Designing a minibinder against a YaaR family protein

The starting design is a 72-residue minibinder that rests its first and third helices against a mostly helical patch of a YaaR family protein from Bacillaceae. All structures and changes in binding described here come from computation, not experiment.

Target: MKIGPEVRTTVEQRLQDGTKTPLKSGKFESVVQAQQQKLQREHLSTLLNKIDQQGNRLLKSQTLSDLREYKRLVKRFMKETVEFGMNLKKSNNWNGNGQFETMHLVERVDDELIALTDQLVSREGKSIDILGRIGEIKGLLVNLYT

Starting design: VFRNFLRLAKELIRDYGDDPEIAEMARELLEEIERAMAAEEHHHHGHGHHARLRRMARRLRRRIIRIIRRID

Co-folded model of the target and the binder:
């Protein structure tokens, strides 16, 4: 594979700017694509770890600032995971079933974030209710990622 | 219930006090919470008192969530 269609628009703009020796091997493009996917997977894994750390902060502090940061990280992770999945589809010509399940998981995470906010504000429950909600969100994010 | 609302309102004022709209909403919220807590302390054993406090709590909860959504 020389250059995938999904990378072509962005990469061709950069190549048009000054690359005089075009790559002659499809193996080089395959290696570059695989390395880019590996780096993105490592980035998503790092972001998931940051979410877990922030969830623990939120559980202990129960502050609005920690809640906002937790939601920010979760929403960023979902956006980047969906974008990564779309890039894989362009490379591998995926069907639509995976996309439907991905959107379902995103909707569930959004619902869980709303419920988490409600629990923090109401605080009629105990810290264990918030812990359970954070655990559910983590499970959904792992499902989205894998 | 009202104590957690008080904590959250004070946090909003502390962290968003430089946003005039958020600060005004949080200050108004704080005043209403303090009135609700005063009403709770002037307790009477009447059945209508508890229903009134529950309605106040639900209204305050909605206002807090509305402010949080505006910040997000």

The binder's Phe5, Leu8, Leu12, Ile64 and Ile68 gather around two hydrophobic target residues, Leu64 and Val121. Hydrogen bonds ring this core, along with salt bridges from binder Arg61 to target Asp118 and from binder Asp72 to target Lys71. Each mutant carries replacements in the working design, meaning the best binder so far, and is set aside unless it improves on it.

Is the N4E, R7E mutant predicted to bind worse than the working design?

Result: Yes, far worse. On binder helix 1, Asn4 hydrogen-bonds to the backbone of target Leu120 and Val121, and Arg7 to that of target Gln62. Glutamate cannot donate hydrogen bonds, which may be why the mutant has no reliable placement.

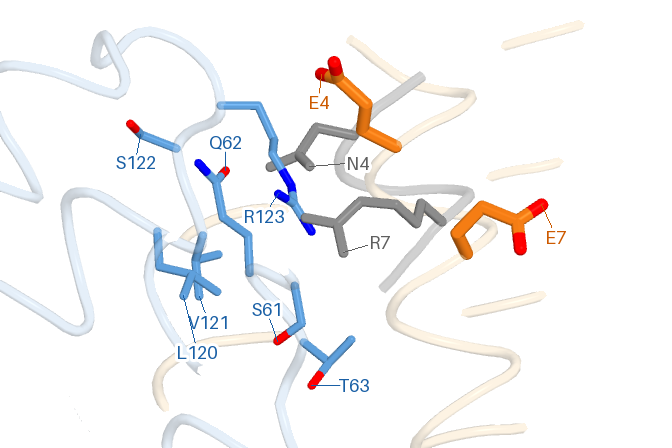
N4E and R7E near target Gln62, Leu120, Val121 and Arg123, with old side chains gray, new ones orange and target residues blue. Dashes in these pictures mark polar contacts in a single prediction; the text follows the consensus of the predictions, so the two can differ.

Is L8I with D72N positive, negative or null for predicted affinity?

Result: Strongly negative, with no dependable binding position. Binder Leu8 bridges target Leu64 and Val121, a fit that beta-branched isoleucine may spoil. Asparagine also removes the side-chain charge that pairs the binder's last residue with target Lys71.

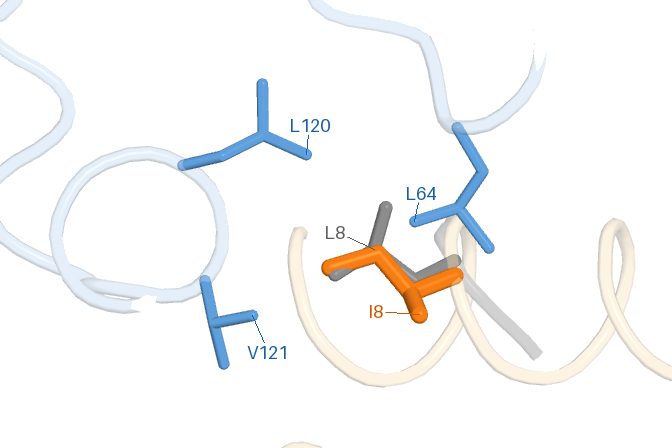
L8I beside target Leu64, Leu120 and Val121.

What do E11F and R69I do to the modelled strength of the complex?

Result: They weaken it greatly, leaving its arrangement uncertain. Binder Glu11 hydrogen-bonds to the backbone of target Leu64 and Ser65, which a phenyl ring cannot do. Binder Arg69, on helix 3, has no lasting contact to lose.

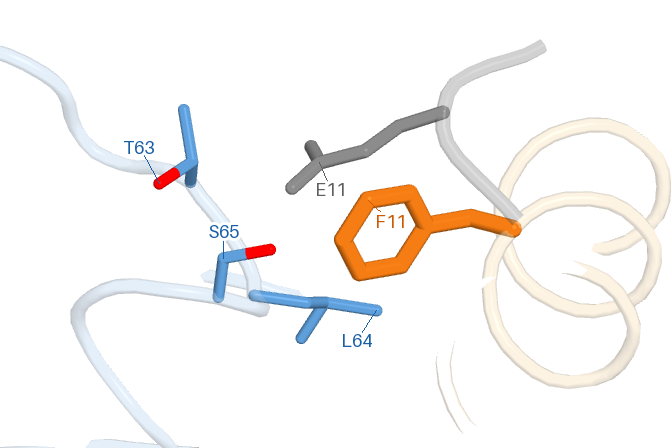
E11F beside target Thr63, Leu64 and Ser65.

Is the N4E, F5M mutant expected to bind worse than the working design?

Result: Yes, much worse, and it does not dock convincingly. The binder again gives up the Asn4 amide, while flexible methionine may cover target Val121 less well than the Phe5 ring.

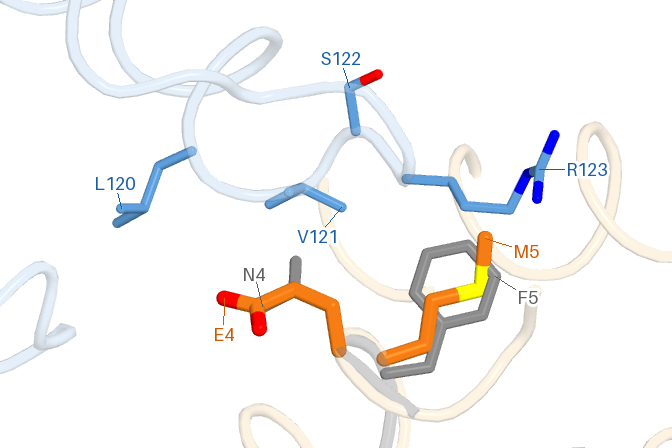
N4E and F5M near target Leu120 through Arg123.

Do R7L, I68V and I71W rate as positive, negative or null for computed affinity?

Result: Heavily negative. Leucine cannot keep binder Arg7's bond to target Gln62. On helix 3, valine shortens the side chain touching target Leu64 and Thr117, and tryptophan adds bulk beside target Arg68. Without a trustworthy structure, the cause stays open.

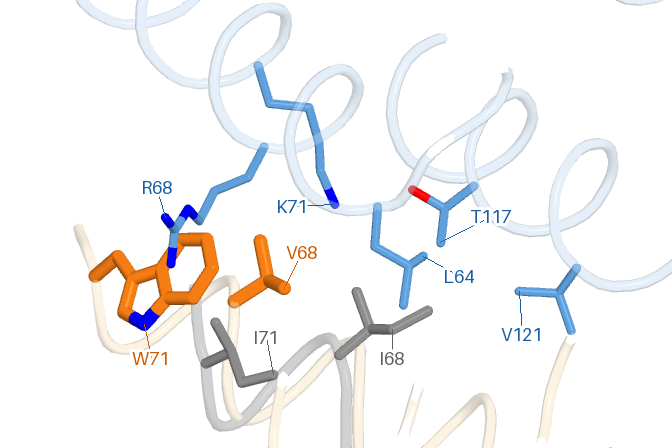
I68V and I71W laid onto the earlier pose, near target Leu64, Arg68 and Thr117.

How do E11A, L12Y and D72E affect the predicted strength of the complex?

Result: They weaken it sharply, and no clear binding mode emerges. Alanine cannot make binder Glu11's hydrogen bonds, and tyrosine may be too large for binder Leu12's place against target Leu64. D72E keeps the charge but lengthens its reach.

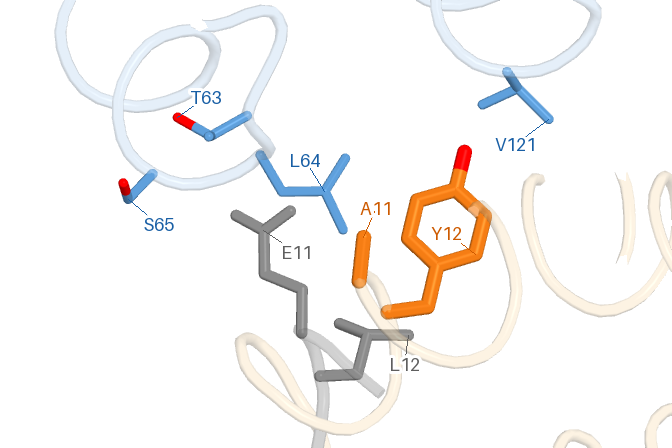
E11A and L12Y laid onto the earlier pose, near target Thr63, Leu64 and Ser65.

Is the V1I, N4D mutant predicted to be a worse binder than the working design?

Result: Yes, by a wide margin, with no settled position. Binder Val1 only grazes target Glu124. Aspartate matches binder Asn4 in size but lacks its NH2 group, so the loss of a hydrogen-bond donor is a plausible cause.

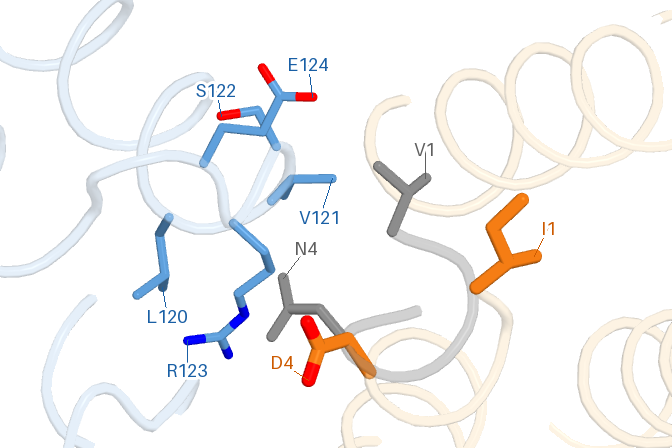
N4D and V1I near target Leu120 through Glu124.

Are N4I, F5I and E11L positive, negative or null for expected affinity?

Result: Very negative. Hydrocarbon side chains replace both Asn4 and Glu11, which tie binder helix 1 to the target backbone, and the ring against target Val121 goes too. Extra hydrophobicity apparently cannot compensate, and the mutant cannot be placed reliably.

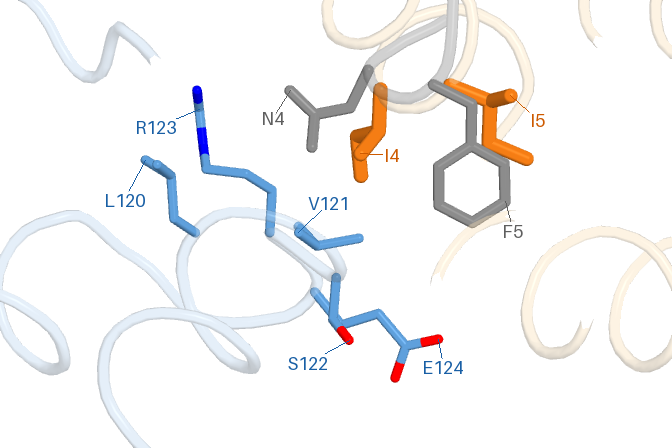
N4I and F5I laid onto the earlier pose, near target Leu120 through Glu124.

What do R3D, E11M and Y16F do to the computed strength of the complex?

Result: They weaken it greatly and leave the docking unresolved. Methionine cannot reproduce binder Glu11's bonds to the target backbone, and phenylalanine lacks the hydroxyl with which binder Tyr16 can bond to target Arg68. Binder Arg3 has no regular partner on the target.

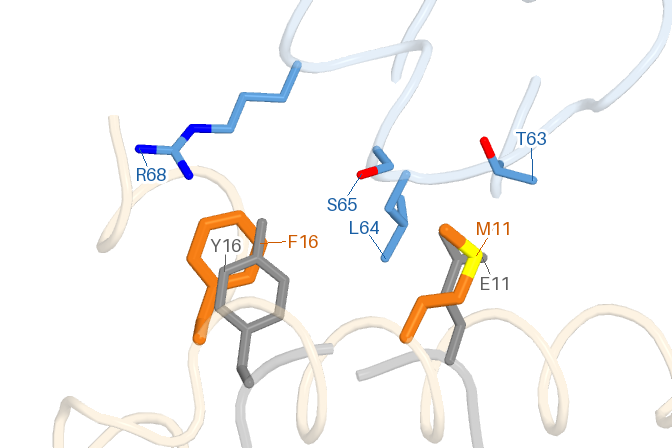
E11M and Y16F beside target Thr63, Leu64, Ser65 and Arg68.

Is the E11Q, Y16F mutant predicted to bind worse than the working design?

Result: No, far better, and it becomes the working design. Binder Gln11 still touches target Thr63 and bonds to the Leu64 backbone, though no longer to Ser65. Binder Phe16 trades a hydrogen bond for close contact with target Leu64, Ser65 and Arg68, and that arginine now bonds to the backbone of binder Ile71. The ring probably extends the hydrophobic core. Since the previous mutant also carries Y16F, any benefit seems to depend on its company, perhaps a hydrogen-bonding residue at binder position 11.

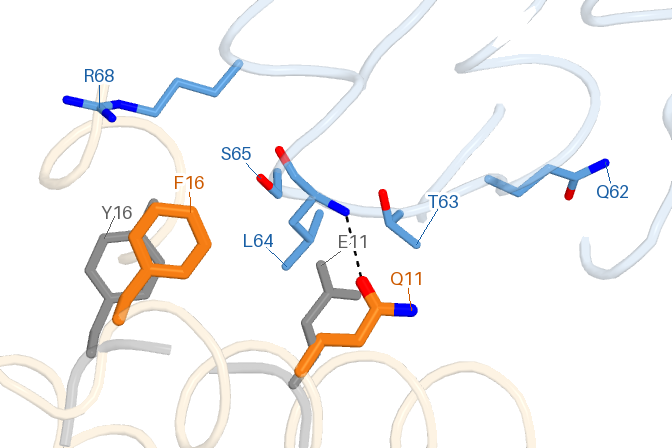
E11Q and Y16F beside target Thr63, Leu64, Ser65 and Arg68.

Is R7Y with F16N positive, negative or null for predicted affinity?

Result: Strongly negative. Binder Tyr7 only brushes the target and loses arginine's bond to target Gln62. Small, polar Asn16 leaves target Leu64 and Ser65 and scarcely reaches Arg68. Binder Asn4 gains a bond to target Arg123 but loses one to Leu120, and binder Ile71 loses its bond to target Arg68.

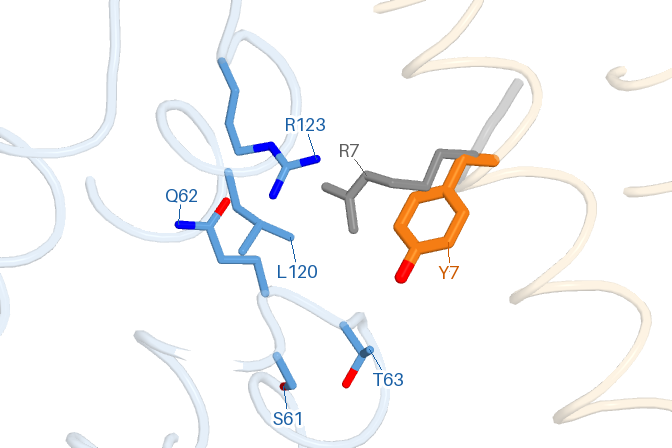
R7Y near target Ser61, Gln62, Thr63 and Arg123.

What do F16I and D72P do to the modelled strength of the complex?

Result: They weaken it severely, with no credible docking. Isoleucine probably cannot span the surface that binder Phe16 covers, and proline has no charged side chain for target Lys71.

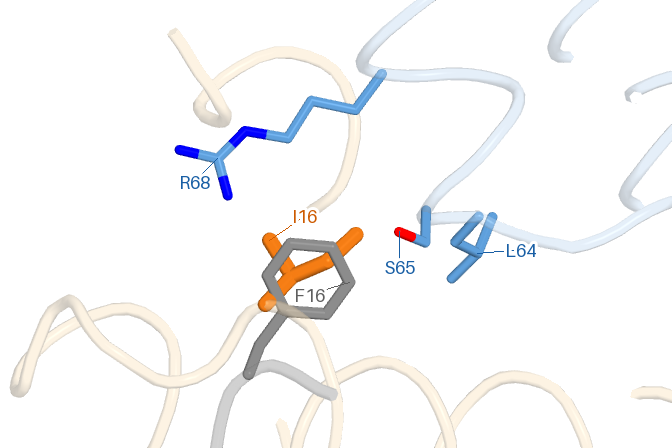
F16I beside target Leu64, Ser65 and Arg68.

Is the F5R, L8F, Q11M mutant expected to bind worse than the working design?

Result: Yes, far worse, and its position is uncertain. It brings a charge near hydrophobic target Val121, enlarges the central binder Leu8 and removes the amide that bonds to target Leu64. Any of these could be responsible.

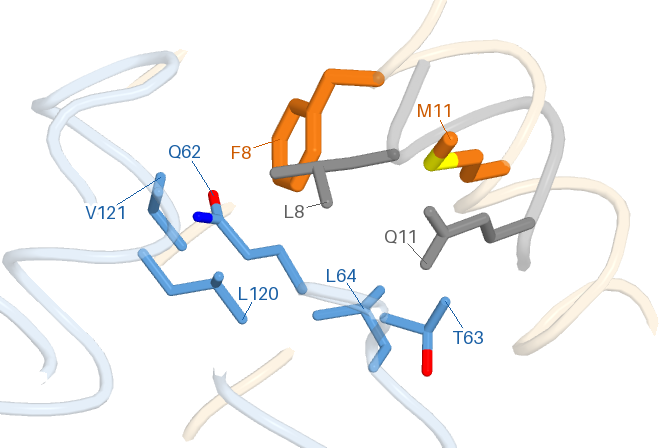
L8F and Q11M laid onto the earlier pose, near target Thr63, Leu64 and Val121.

Do R3A and Q11E rate as positive, negative or null for computed affinity?

Result: Negative. The contacts do not explain it: binder position 3 stays off the interface, and Glu11 keeps glutamine's contacts with target Thr63 and Leu64. A neutral amide may be cheaper to shield from water than a carboxylate.

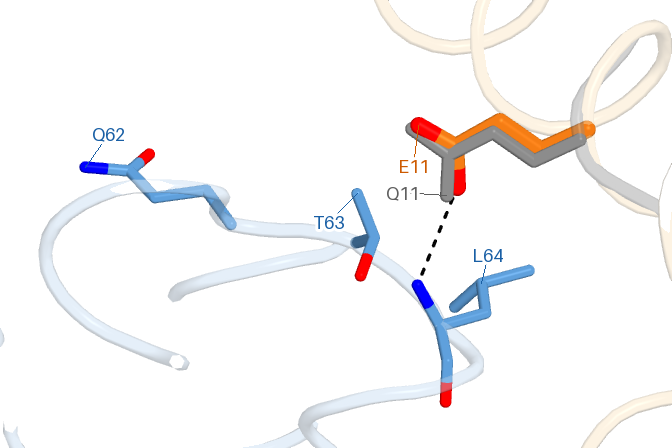
Q11E beside target Gln62, Thr63 and Leu64.

How do Q11V, L12I and F16Y affect the predicted strength of the complex?

Result: They weaken it greatly, and the binder shifts to a different pose. Its Val11 meets target Gly135, its Ile12 meets target Leu131, and its Tyr16 bonds to target Asn56. Changing three neighbors of target Leu64 at once seems to undo the original fit.

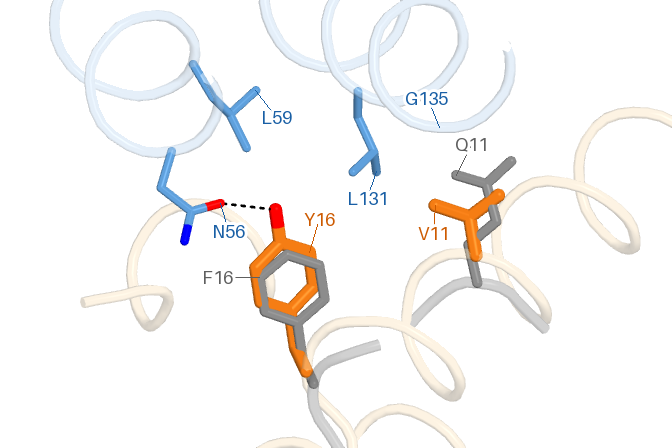
F16Y and Q11V near target Asn56, Leu59, Leu131 and Gly135, with the old binder laid onto the new pose.

Is the A39E, I64T, I65L mutant predicted to bind worse than the working design?

Result: No, better, and all three replacements are carried forward. On binder helix 3, Thr64 and Leu65 lie against target Val121, as both isoleucines do in the preceding design, while Glu39 on helix 2 has no lasting contact. Leucine may suit the helix or the fit better, but the unchanged contacts single out no replacement.

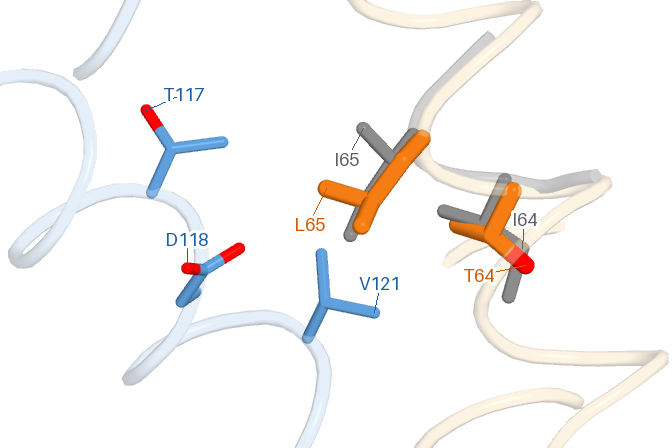
I65L and I64T near target Thr117, Asp118 and Val121.

Are Q11E, E39V and L60I positive, negative or null for expected affinity?

Result: Negative. Binder Glu11 keeps the backbone bond and even adds contact with target Leu64, while binder positions 39 and 60 remain outside the interface. A second decline involving Q11E suggests that neutral glutamine is preferred, though neither mutant isolates it.

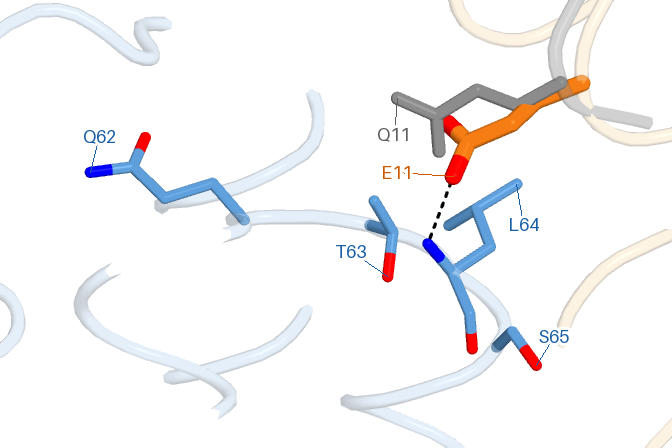
Q11E beside target Gln62 through Ser65.

What do V1M and A26G do to the computed strength of the complex?

Result: They weaken it sharply, leaving no reliable placement. Neither original residue touches the target consistently, so contacts offer no explanation. Glycine may destabilize binder helix 2 and with it the fold.

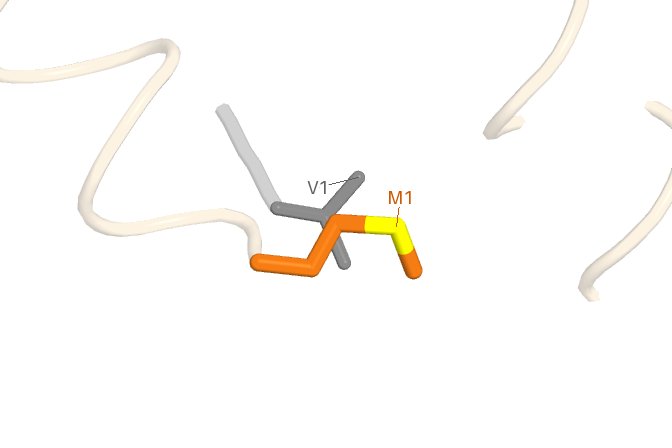
V1M laid onto the earlier pose, with no target residue close enough to draw.

Is the L6D, I22V, E34R mutant predicted to bind worse than the working design?

Result: No, they are comparable, and the working design stays. These positions on binder helices 1 and 2 lie outside the interface before and after, which probably explains why even changes of charge are tolerated.

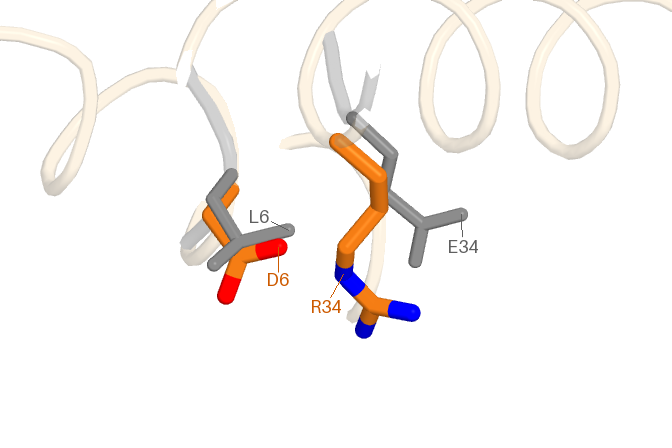
L6D and E34R, with no target residue close enough to draw.

The best design overall carries E11Q, Y16F, A39E, I64T and I65L. It is predicted to bind far better than the start, through a confidently modelled interface.

Final design: VFRNFLRLAKQLIRDFGDDPEIAEMARELLEEIERAMAEEEHHHHGHGHHARLRRMARRLRRRTLRIIRRID

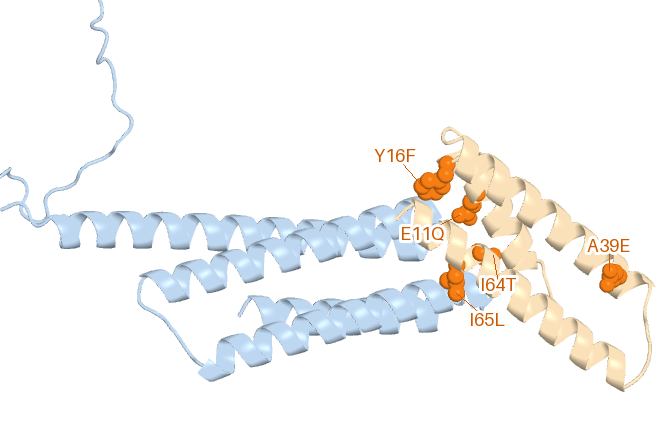
The final complex, with the target pale blue, the binder pale orange and side chains that differ from the start as orange spheres.

The predictions favor a binder that covers target Leu64 and Val121 with mostly hydrophobic side chains: Leu8, Leu12 and aromatic Phe16 on helix 1, and Thr64, Leu65 and Ile68 on helix 3. Around them, they favor side chains that hydrogen-bond to the target backbone, namely the binder's Asn4, Arg7 and, apparently best when neutral, Gln11. Binder Arg61 and Asp72 supply opposite charges for target Asp118 and Lys71, and the backbone of binder Ile71 engages target Arg68.

Because every mutant combines replacements, the cautions are inferences. The predictions argue against acidic or hydrophobic residues at binder positions 4 and 7, nonpolar ones at 11, reshaping the leucines at 8 and 12, losing the ring at 16 and, possibly, glycine within helix 2.